# Minibinder variants against a bacterial MoxR family ATPase

The target is a bacterial MoxR family ATPase: MELRETAWNLLKTVDQVILGKSGETREVLAAMLAGGHVLLEDIPGVGKTSLAVAFSRLLGFQWNRVQFTPDVLPSDLTGFSMYRRDTQTFEYQPGAVFCNLLLADEINRTSPKTQSALLEVMEERQVTVDGETREVPSPFFVIATQNPFGTAGTQMLPAAQVDRFMISLSLGYPDFENEIAMAKGEDAGTRAKKLEPQADIETFEEMRRQVKEVYMDDDLYEYIVKLMTATRESLYLEMGASPRGTLALVRMAKASAWLRGSDFVIPQDVKEQFSYVAKHRIILNGKARADGVAKEDVLRGILSTIRTPDFGRKKKHA

Starting minibinder: DSEDEKYLKREFKDYRAQYIHEEIENPEEPLSDDQKEEKLRRYDAFLLRAYKHIRKLIREKRAAAQ

Backbone model:
């Protein structure tokens, strides 16, 4: 219970910096507790830097930001070795991934090689440069964005690559009253920079251990599989969510339960996390586009059709 | 110890009450009395499985700390 109170106080503090986005900031923390990376599907100017700064200050994380452009190279991420004539040796220069939290802006604006370098580090938590393998700091999280408004030469990442992000969500613009409050108040970035730590990395890692220990009943595993299978059977989807999405929903449901103050998952935890896990993992077909059906409509329909567990007969003939 | 078990039992009582309110008393589709009883029995079985697992985990952590 003490670590949960620390997490709740942290979220309350973030709410004072990122106004009107308590649900979204809670989901970002849940994803980090679940050990996953986050894809933000946002229009520019919605406070993503302030979010990264706030979490980093409060958790004692080192953070970096990379604005992806066609000129960003893999070595800007992973680092490179520079020859030193005075020592006649190569000296390693660490890249941007040597941090706890990387804010990776508009990842679809860079080359496929640079994209692949980022995704590899996200999965491997290490880099290999000139034959030498180095681990990135632990924990390591990426918060990334894509530019959905195509400029010349800009493409969205393939589904197989965005599948590496545990969740996707949108921070969105503030509502009218919150935008007025922001206009009257101090800039969110300035407020975020003034935050004092409320936890450290050791404390955060203990929170993550507690999240992993959250109980998931077999009926809830079955419910999760039914939800994800329904994305593969939908008449509006060309592609449904992969089994990686199934694992992500399990982890996110446990993080949701932990943040709720519980030691076990209930069906509502799964329901609340489903869209965050599935949305970037599905592809609408032509029928959906013709009928004006959005991804959100499909996922909501699946939640309505697939009933929560009745905790039915668990007689596996035993 | 007994304080952990008191806390766990109180937590499960709260979740049971929430389930009764949301799924038994306010179902999406009308339920017969027999259906209500069966749904609650199944949820109680789920809560018992969760309780047993958490108690076992607490016991294992205490053994490892000795």
């Amino acid at each position: 219970m003490e670590l949960r109170e620390t997490a709740w106080n942290l979220l309350k503090t973030v709410d004072q910096v990122i106004l009107g986005k308590s649900g979204e900031t809670r989901e970002v923390l849940a994803a980090m507790l679940a050990g996953g990376h986050v894809l933000l599907e946002d229009i520019p100017g919605v406070g993503k830097t302030s979010l990264a700064v706030a979490f980093s200050r409060l958790l004692g994380f080192q953070w970096n930001r990379v604005q992806f452009t066609p000129d960003v190279l893999p070595s800007d991420l992973t680092g490179f070795s520079m020859y030193r004539r005075d020592t006649q040796t190569f000296e390693y220069q660490p890249g941007a991934v040597f941090c706890n939290l990387l804010l990776a802006d508009e990842i679809n604006r860079t080359s496929p090689k640079t994209q692949s370098a980022l995704l590899e580090v996200m999965e491997e938590r290490q880099v290999t440069v000139d034959g030498e393998t180095r681990e990135v700091p632990s924990p390591f999280f990426v918060i990334a964005t894509q530019n959905p408004f195509g400029t010349a030469g800009t493409q969205m990442l393939p589904a197989a690559q965005v599948d590496r992000f545990m969740i996707s969500l949108s921070l969105g613009y503030p509502d009218f009253e919150n935008e007025i409050a922001m206009a009257k108040g101090e800039d969110a970035g300035t407020r975020a920079k003034k935050l004092e730590p409320q936890a450290d990395i050791e404390t955060f890692e203990e929170m993550r251990r507690q999240v992993k220990e959250v109980y998931m009943d077999d009926d809830l595993y079955e419910y999760i599989v039914k939800l994800m299978t329904a994305t593969r059977e939908s008449l509006y989807l060309e592609m449904g969510a992969s089994p990686r999405g199934t694992l992500a929903l399990v982890r996110m449901a446990k993080a949701s339960a932990w943040l709720r103050g519980s030691d076990f998952v209930i069906p509502q935890d799964v329901k609340e996390q489903f869209s965050y896990v599935a949305k970037h993992r599905i592809i609408l077909n032509g029928k959906a586009r013709a009928d004006g059906v959005a991804k959100e409509d499909v996922l909501r329909g699946i939640l309505s059709t697939i009933r929560t567990p009745d905790f039915g007969r668990k007689k596996k003939h035993a | 110890d007994s304080e952990d078990e008191k806390y766990l039992k109180r937590e499960f009582k709260d979740y049971r009450a929430q389930y009764i309110h949301e799924e038994i008393e306010n179902p999406e589709e009308p339920l017969s009395d027999d259906q209500k009883e069966e749904k609650l029995r199944r949820y109680d079985a789920f809560l018992l499985r969760a309780y047993k697992h958490i108690r076992k985990l607490i016991r294992e952590k205490r053994a490892a700390a000795q």

Every structure and binding outcome here comes from computation rather than from measurement.

## Contacts along both helices

The first candidate makes Y15E and I54W in the starting design. Binder Tyr15, on helix 1, hydrogen-bonds to target Arg260 and rests against Phe264 and Ile266, while Ile54, on helix 2, touches target Asp263 and Phe264. Note on this pair: predicted binding goes down sharply. No reliable pose emerges. A charge beside nonpolar residues or an oversized ring could each be responsible, and the starting design remains the current lead.

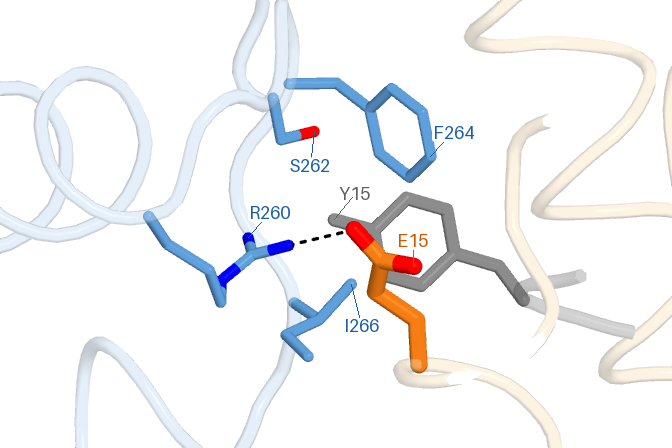
Y15E, with the old side chain in gray, the new one in orange, and target Arg260, Ser262, Phe264 and Ile266 in blue. Dashes in these pictures mark polar contacts in a single prediction; the discussion ignores those that don't recur across predictions.

R49K changes a helix 2 arginine that forms salt bridges with target Asp217 and Asp219. Binding to the target under R49K is predicted to be impaired. Lys49 pairs only with Asp217, and new links from binder Glu23 to target Lys271 and Thr308 do not compensate. Arginine's broad guanidinium group probably spans the aspartates better than an amine can.

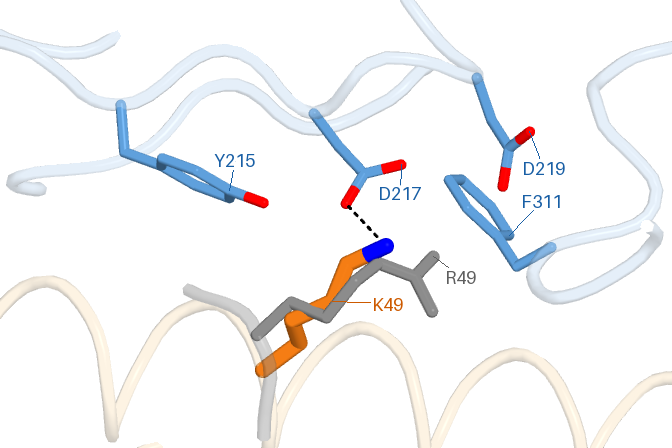
R49K beside target Tyr215, Asp217, Asp219 and Phe311.

L57F and K61A sit late in helix 2, where Leu57 grazes target Glu213 and Lys61 forms a salt bridge with it. Our model estimates that the pair diminishes binding. Phe57 lies against Glu213, while Ala61 has no lasting contact. Trading a charge pair for a ring beside a carboxylate seems unfavorable, though neither mutation is tested alone.

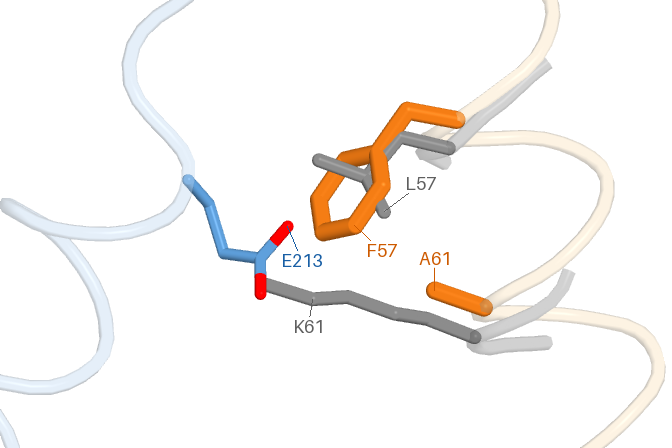
L57F and K61A near target Glu213.

The next candidate combines F46A and K61M. Binder Phe46 nestles among target Asp217, Leu220, Phe264 and Phe311, and Lys61 pairs with target Glu213. Note on these mutations: computed binding falls steeply. The binder has no dependable placement. Emptying a largely hydrophobic pocket is a plausible cause, but the lost charge may contribute.

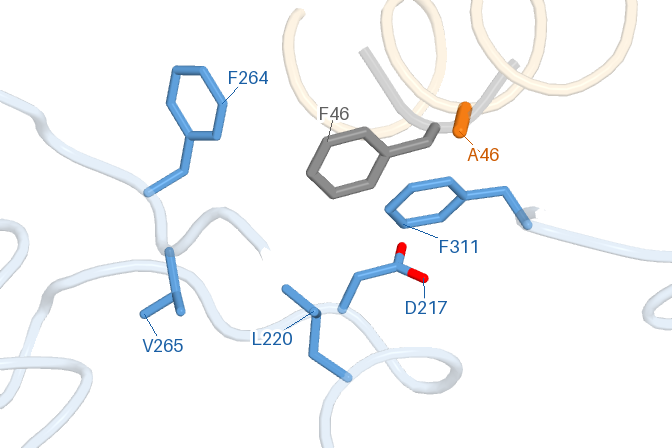
F46A laid onto the earlier pose, with target Asp217, Leu220, Phe264 and Phe311.

E11Q and H53K alter both helices: Glu11 hydrogen-bonds to target Ser262, and His53 leans on target Tyr215. Modelled binding under this pair is impaired. Gln11 touches Ser262 and bonds to the backbone of target Gly261, as binder Tyr7 now does, while Lys53 and Ile54 both meet Tyr215. These contacts do not explain the decline.

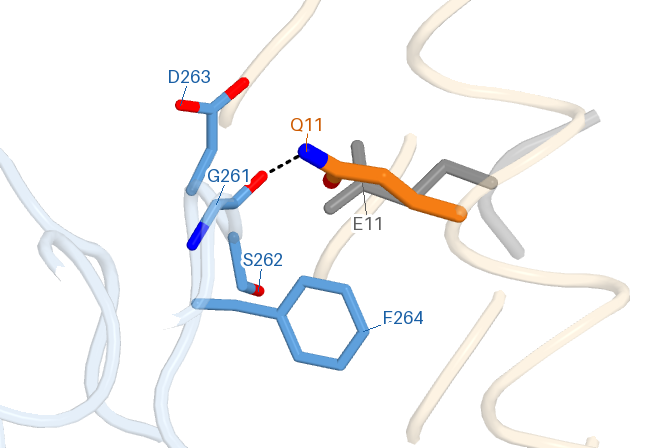
E11Q beside target Gly261, Ser262, Asp263 and Phe264.

## The binder loop and the middle of helix 2

E29D shortens a loop residue that forms a salt bridge with target Arg307, and A50T enlarges a helix 2 residue facing target Tyr215 and Phe264. Our model estimates that together they leave binding about the same. Asp29 loses the bridge. Thr50 keeps its neighbors, but binder Phe46 and Leu47 come away from Phe264. The loop bridge appears dispensable, unless the effects cancel. The starting design is still the current lead.

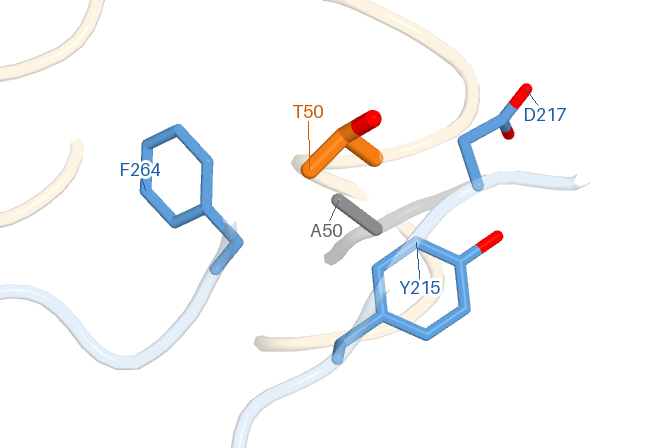
A50T facing target Tyr215, Asp217 and Phe264.

R42N replaces a helix 2 arginine lying along target loop residues Asp310, Phe311 and Gly312. Note on R42N: predicted binding goes up. Asn42 still touches Phe311 and Gly312, and it hydrogen-bonds to the backbone of Asp310. A short amide likely suits this exposed backbone, and shedding positive charge near target Arg313 may also help. This candidate becomes the current lead.

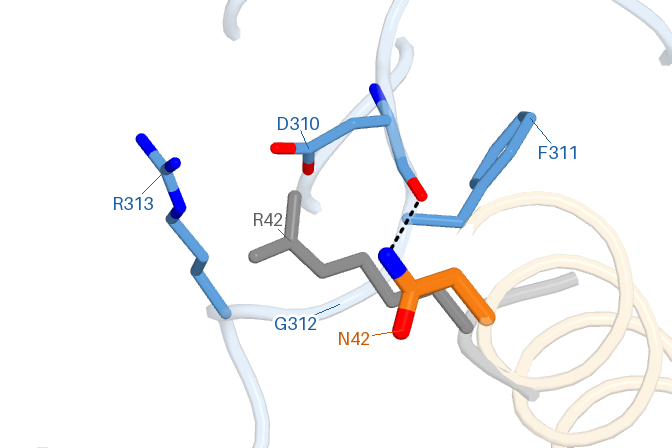
R42N along target Asp310, Phe311, Gly312 and Arg313.

On that background, A50V puts a branched side chain where alanine meets target Tyr215 and Phe264. Binding under A50V is expected to be impaired. Val50 touches the same residues, but the pose shifts: binder Phe46 leaves target Phe264 and Ile266, Leu47 leaves Phe264, and binder Glu22 and Glu23 reach target Arg307. Extra bulk may prop the helix away from Phe264, although the threonine candidate tolerates similar losses. Ala50 stays.

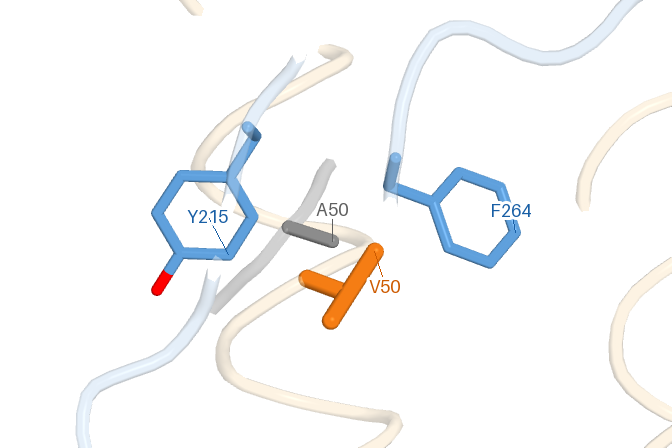
A50V against target Tyr215 and Phe264.

F46M exchanges a ring for a flexible chain. In the current lead, Phe46 contacts target Asp217, Leu220, Phe264, Ile266 and Phe311. Our model estimates that F46M diminishes binding. Met46 misses Leu220 and Ile266, binder Tyr43 loses Phe311, and binder Tyr15 moves from target Arg260 to Asp263. Methionine probably fills the pocket less completely.

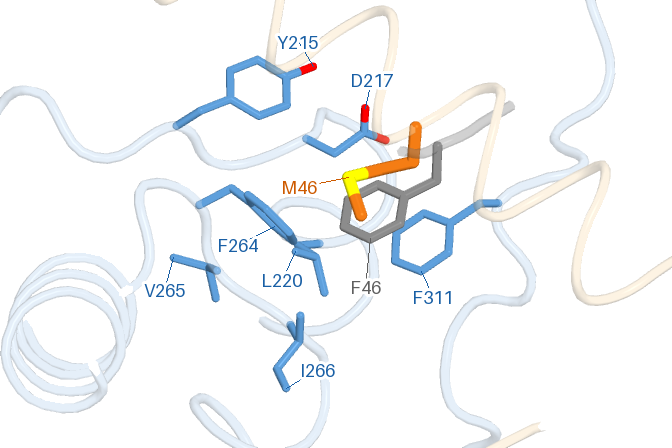
F46M among target Asp217, Leu220, Phe264, Ile266 and Phe311.

R49Q places a neutral amide where arginine bridges target Asp217 and Asp219. Note on R49Q: modelled binding drops a long way. No trustworthy pose is found. Glutamine can hydrogen-bond, but it cannot balance the aspartates' charge, which may account for the loss.

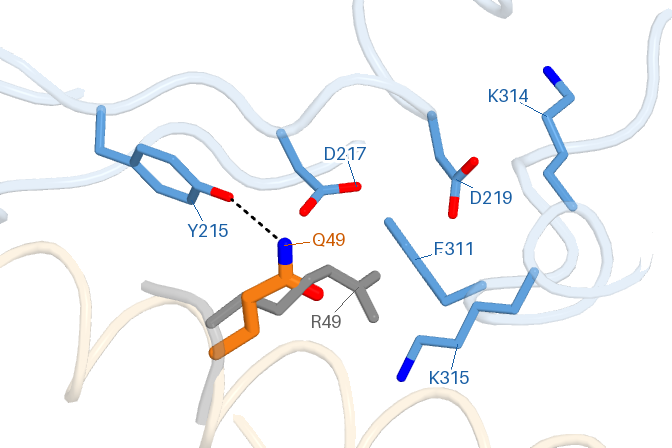
R49Q near target Tyr215, Asp217, Asp219 and Phe311.

R49L gives the same aspartate-facing position a hydrophobic side chain. Predicted binding to the target under R49L is impaired. The binder docks differently, with Leu49 against target Asp217, Leu220, Phe264, Ile266 and Phe311, the pocket that Phe46 occupies in the current lead. This alternative fit may be why leucine costs less than glutamine, although both lack the charge.

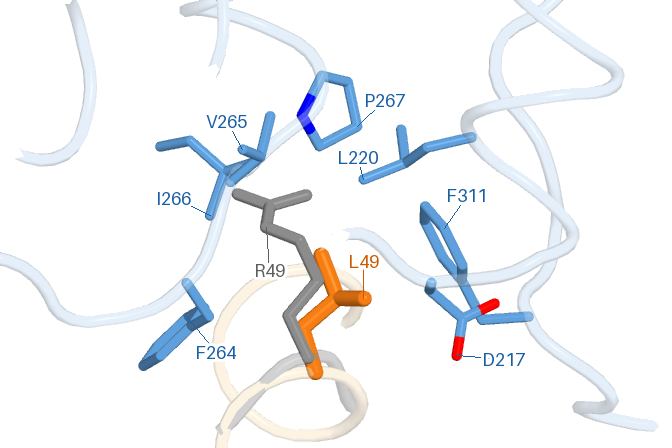
R49L with the old binder laid onto the new pose, among target Asp217, Leu220, Phe264, Ile266 and Phe311.

F46Y adds a hydroxyl to the ring lodged among target Leu220, Phe264, Ile266 and Phe311, next to Asp217. Our model estimates that F46Y greatly diminishes binding. It yields no convincing pose. The pocket presumably lacks either room or a bonding partner for a buried hydroxyl, so the current lead keeps Phe46.

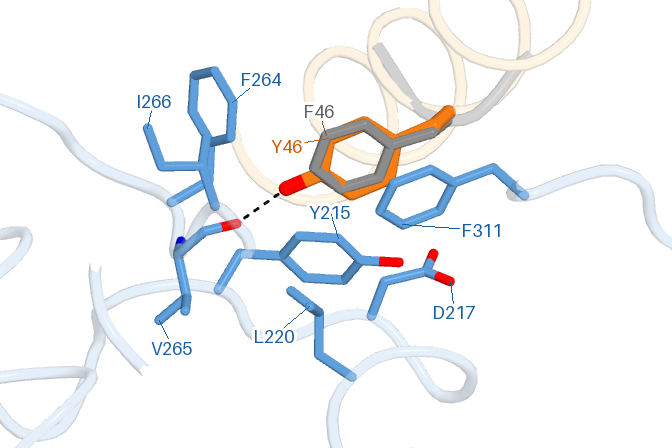
F46Y among target Asp217, Leu220, Phe264, Ile266 and Phe311.

## The flanks of helix 2

L57R introduces a positive charge where leucine rests on target Glu213. Note on L57R: predicted binding more or less stays put. Arg57 touches Glu213 and hydrogen-bonds to its backbone without forming a salt bridge. Binder Glu29 pairs with target Arg307, while Phe46 loses target Ile266. The gains may be small or offset, and the mutation is not carried forward.

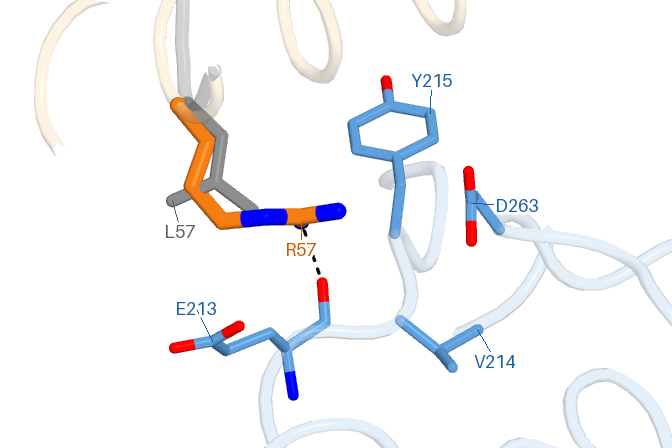
L57R beside target Glu213, Val214, Tyr215 and Asp263.

Y43V trims a tyrosine that lies against target Phe311. Computed binding to the target under Y43V is improved. Val43 itself makes no persistent contact. Binder Tyr7 gains a hydrogen bond to the backbone of target Gly261, and Glu11 settles against target Ser262, while Tyr15 loses target Arg260 and Phe46 loses target Leu220. The smaller residue may let helix 1 seat more favorably, though the contacts give no clear explanation. Y43V joins R42N in the current lead.

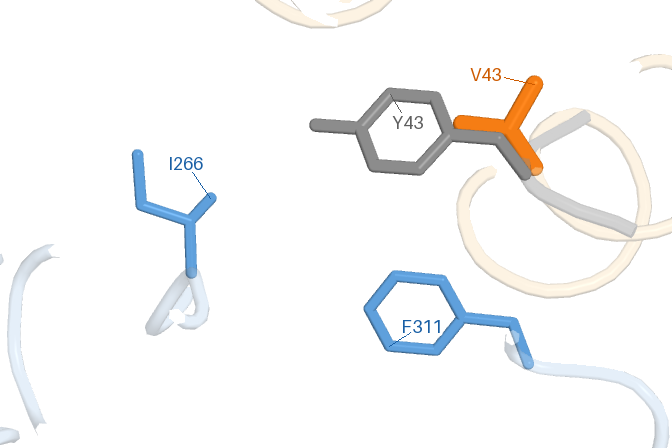
Y43V near target Ile266 and Phe311.

## Helix 1 and the target loop around Ser262

Y7N replaces a tyrosine that touches target Met1 and Gly261 and bonds to the Gly261 backbone. Our model estimates that Y7N leaves binding essentially unchanged. Asn7 only brushes Met1, and binder Glu11 picks up target Phe264. Tyr7's contacts therefore seem to add little, which argues against their explaining the Y43V result. The current lead stands.

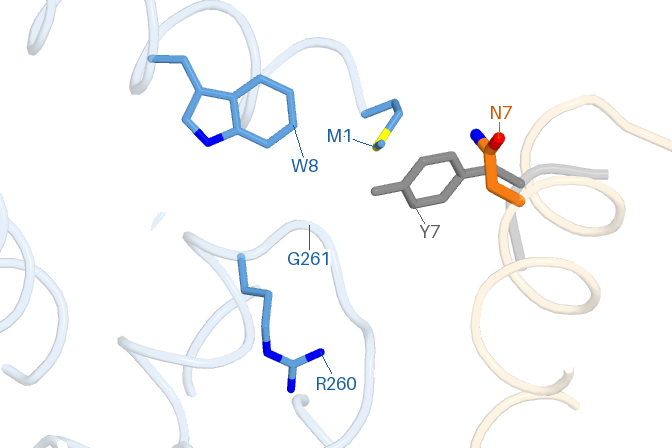
Y7N near target Met1, Trp8, Arg260 and Gly261.

The next candidate pairs E11Q with F12L. Glu11 now rests on target Ser262, and Phe12 on target Phe264. Note on this pair: predicted binding rises. Gln11 hydrogen-bonds to Ser262 and to the side chain and backbone of target Asp263, and both new residues touch Phe264. Unlike glutamate, an amide can donate hydrogen bonds to aspartate without charge repulsion. Still, E11Q fares worse alongside H53K in the starting design, so Leu12 or the changed background may matter. Both mutations enter the current lead.

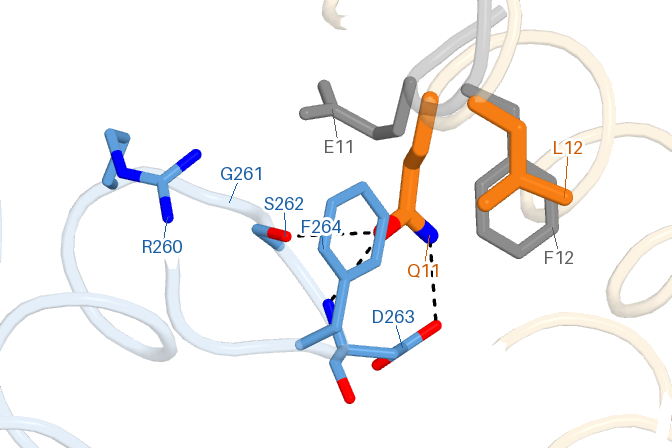
E11Q and F12L beside target Gly261, Ser262, Asp263 and Phe264.

L12P substitutes proline for the helix 1 leucine touching target Phe264. Binding under L12P is predicted to be severely impaired. Pro12 makes no stable contact, and Gln11 loses its hydrogen bonds to target Ser262 and Asp263. Added packing by binder Tyr15, Phe46 and Ala50 does not make up for this. Proline lacks a backbone NH and probably distorts the helix that positions Gln11. Leu12 is retained.

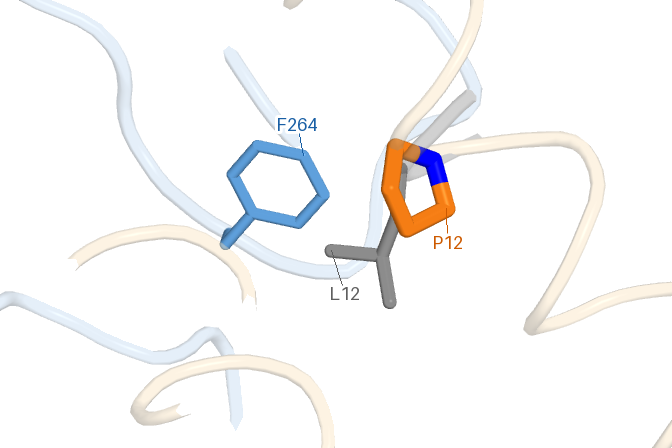
L12P next to target Phe264.

## The interface as a whole

The best design carries E11Q, F12L, R42N and Y43V. Its interface is modelled with confidence, and its predicted binding is far better than that of the starting design.

Its sequence: DSEDEKYLKRQLKDYRAQYIHEEIENPEEPLSDDQKEEKLRNVDAFLLRAYKHIRKLIREKRAAAQ

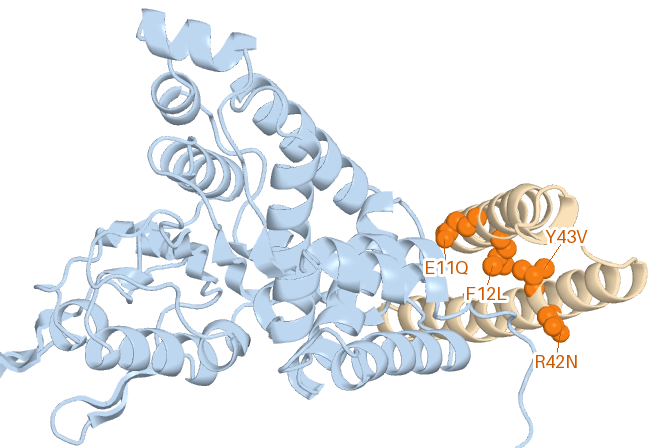
The final complex, with the target in pale blue, the binder in pale orange and side chains that differ from the start as orange spheres.

The predictions favor a binder that covers the hydrophobic surface around target Phe264 and Phe311 and matches the polar groups beside it. Binder positions 46 and 49 are the clearest anchors. Phenylalanine suits 46 better than methionine and much better than tyrosine. Arginine at 49 spans target Asp217 and Asp219, outperforming lysine, leucine and glutamine.

Around these anchors, the predictions favor neutral amides facing target loops: Asn42 at the Asp310 backbone, and Gln11, in combination with Leu12, at Ser262 and Asp263. Valine is preferred to tyrosine at binder position 43, and alanine to valine at 50. Binder Tyr15, His53, Ile54 and Lys61 look worth keeping, although the evidence comes only from paired mutations. Positions 7, 29 and 57 appear more forgiving.

The predictions argue against proline at 12, a hydroxyl or a smaller side chain at 46, and any of the tested replacements for Arg49. They also caution against adding contacts at the rim if doing so pulls Phe46 away from target Phe264.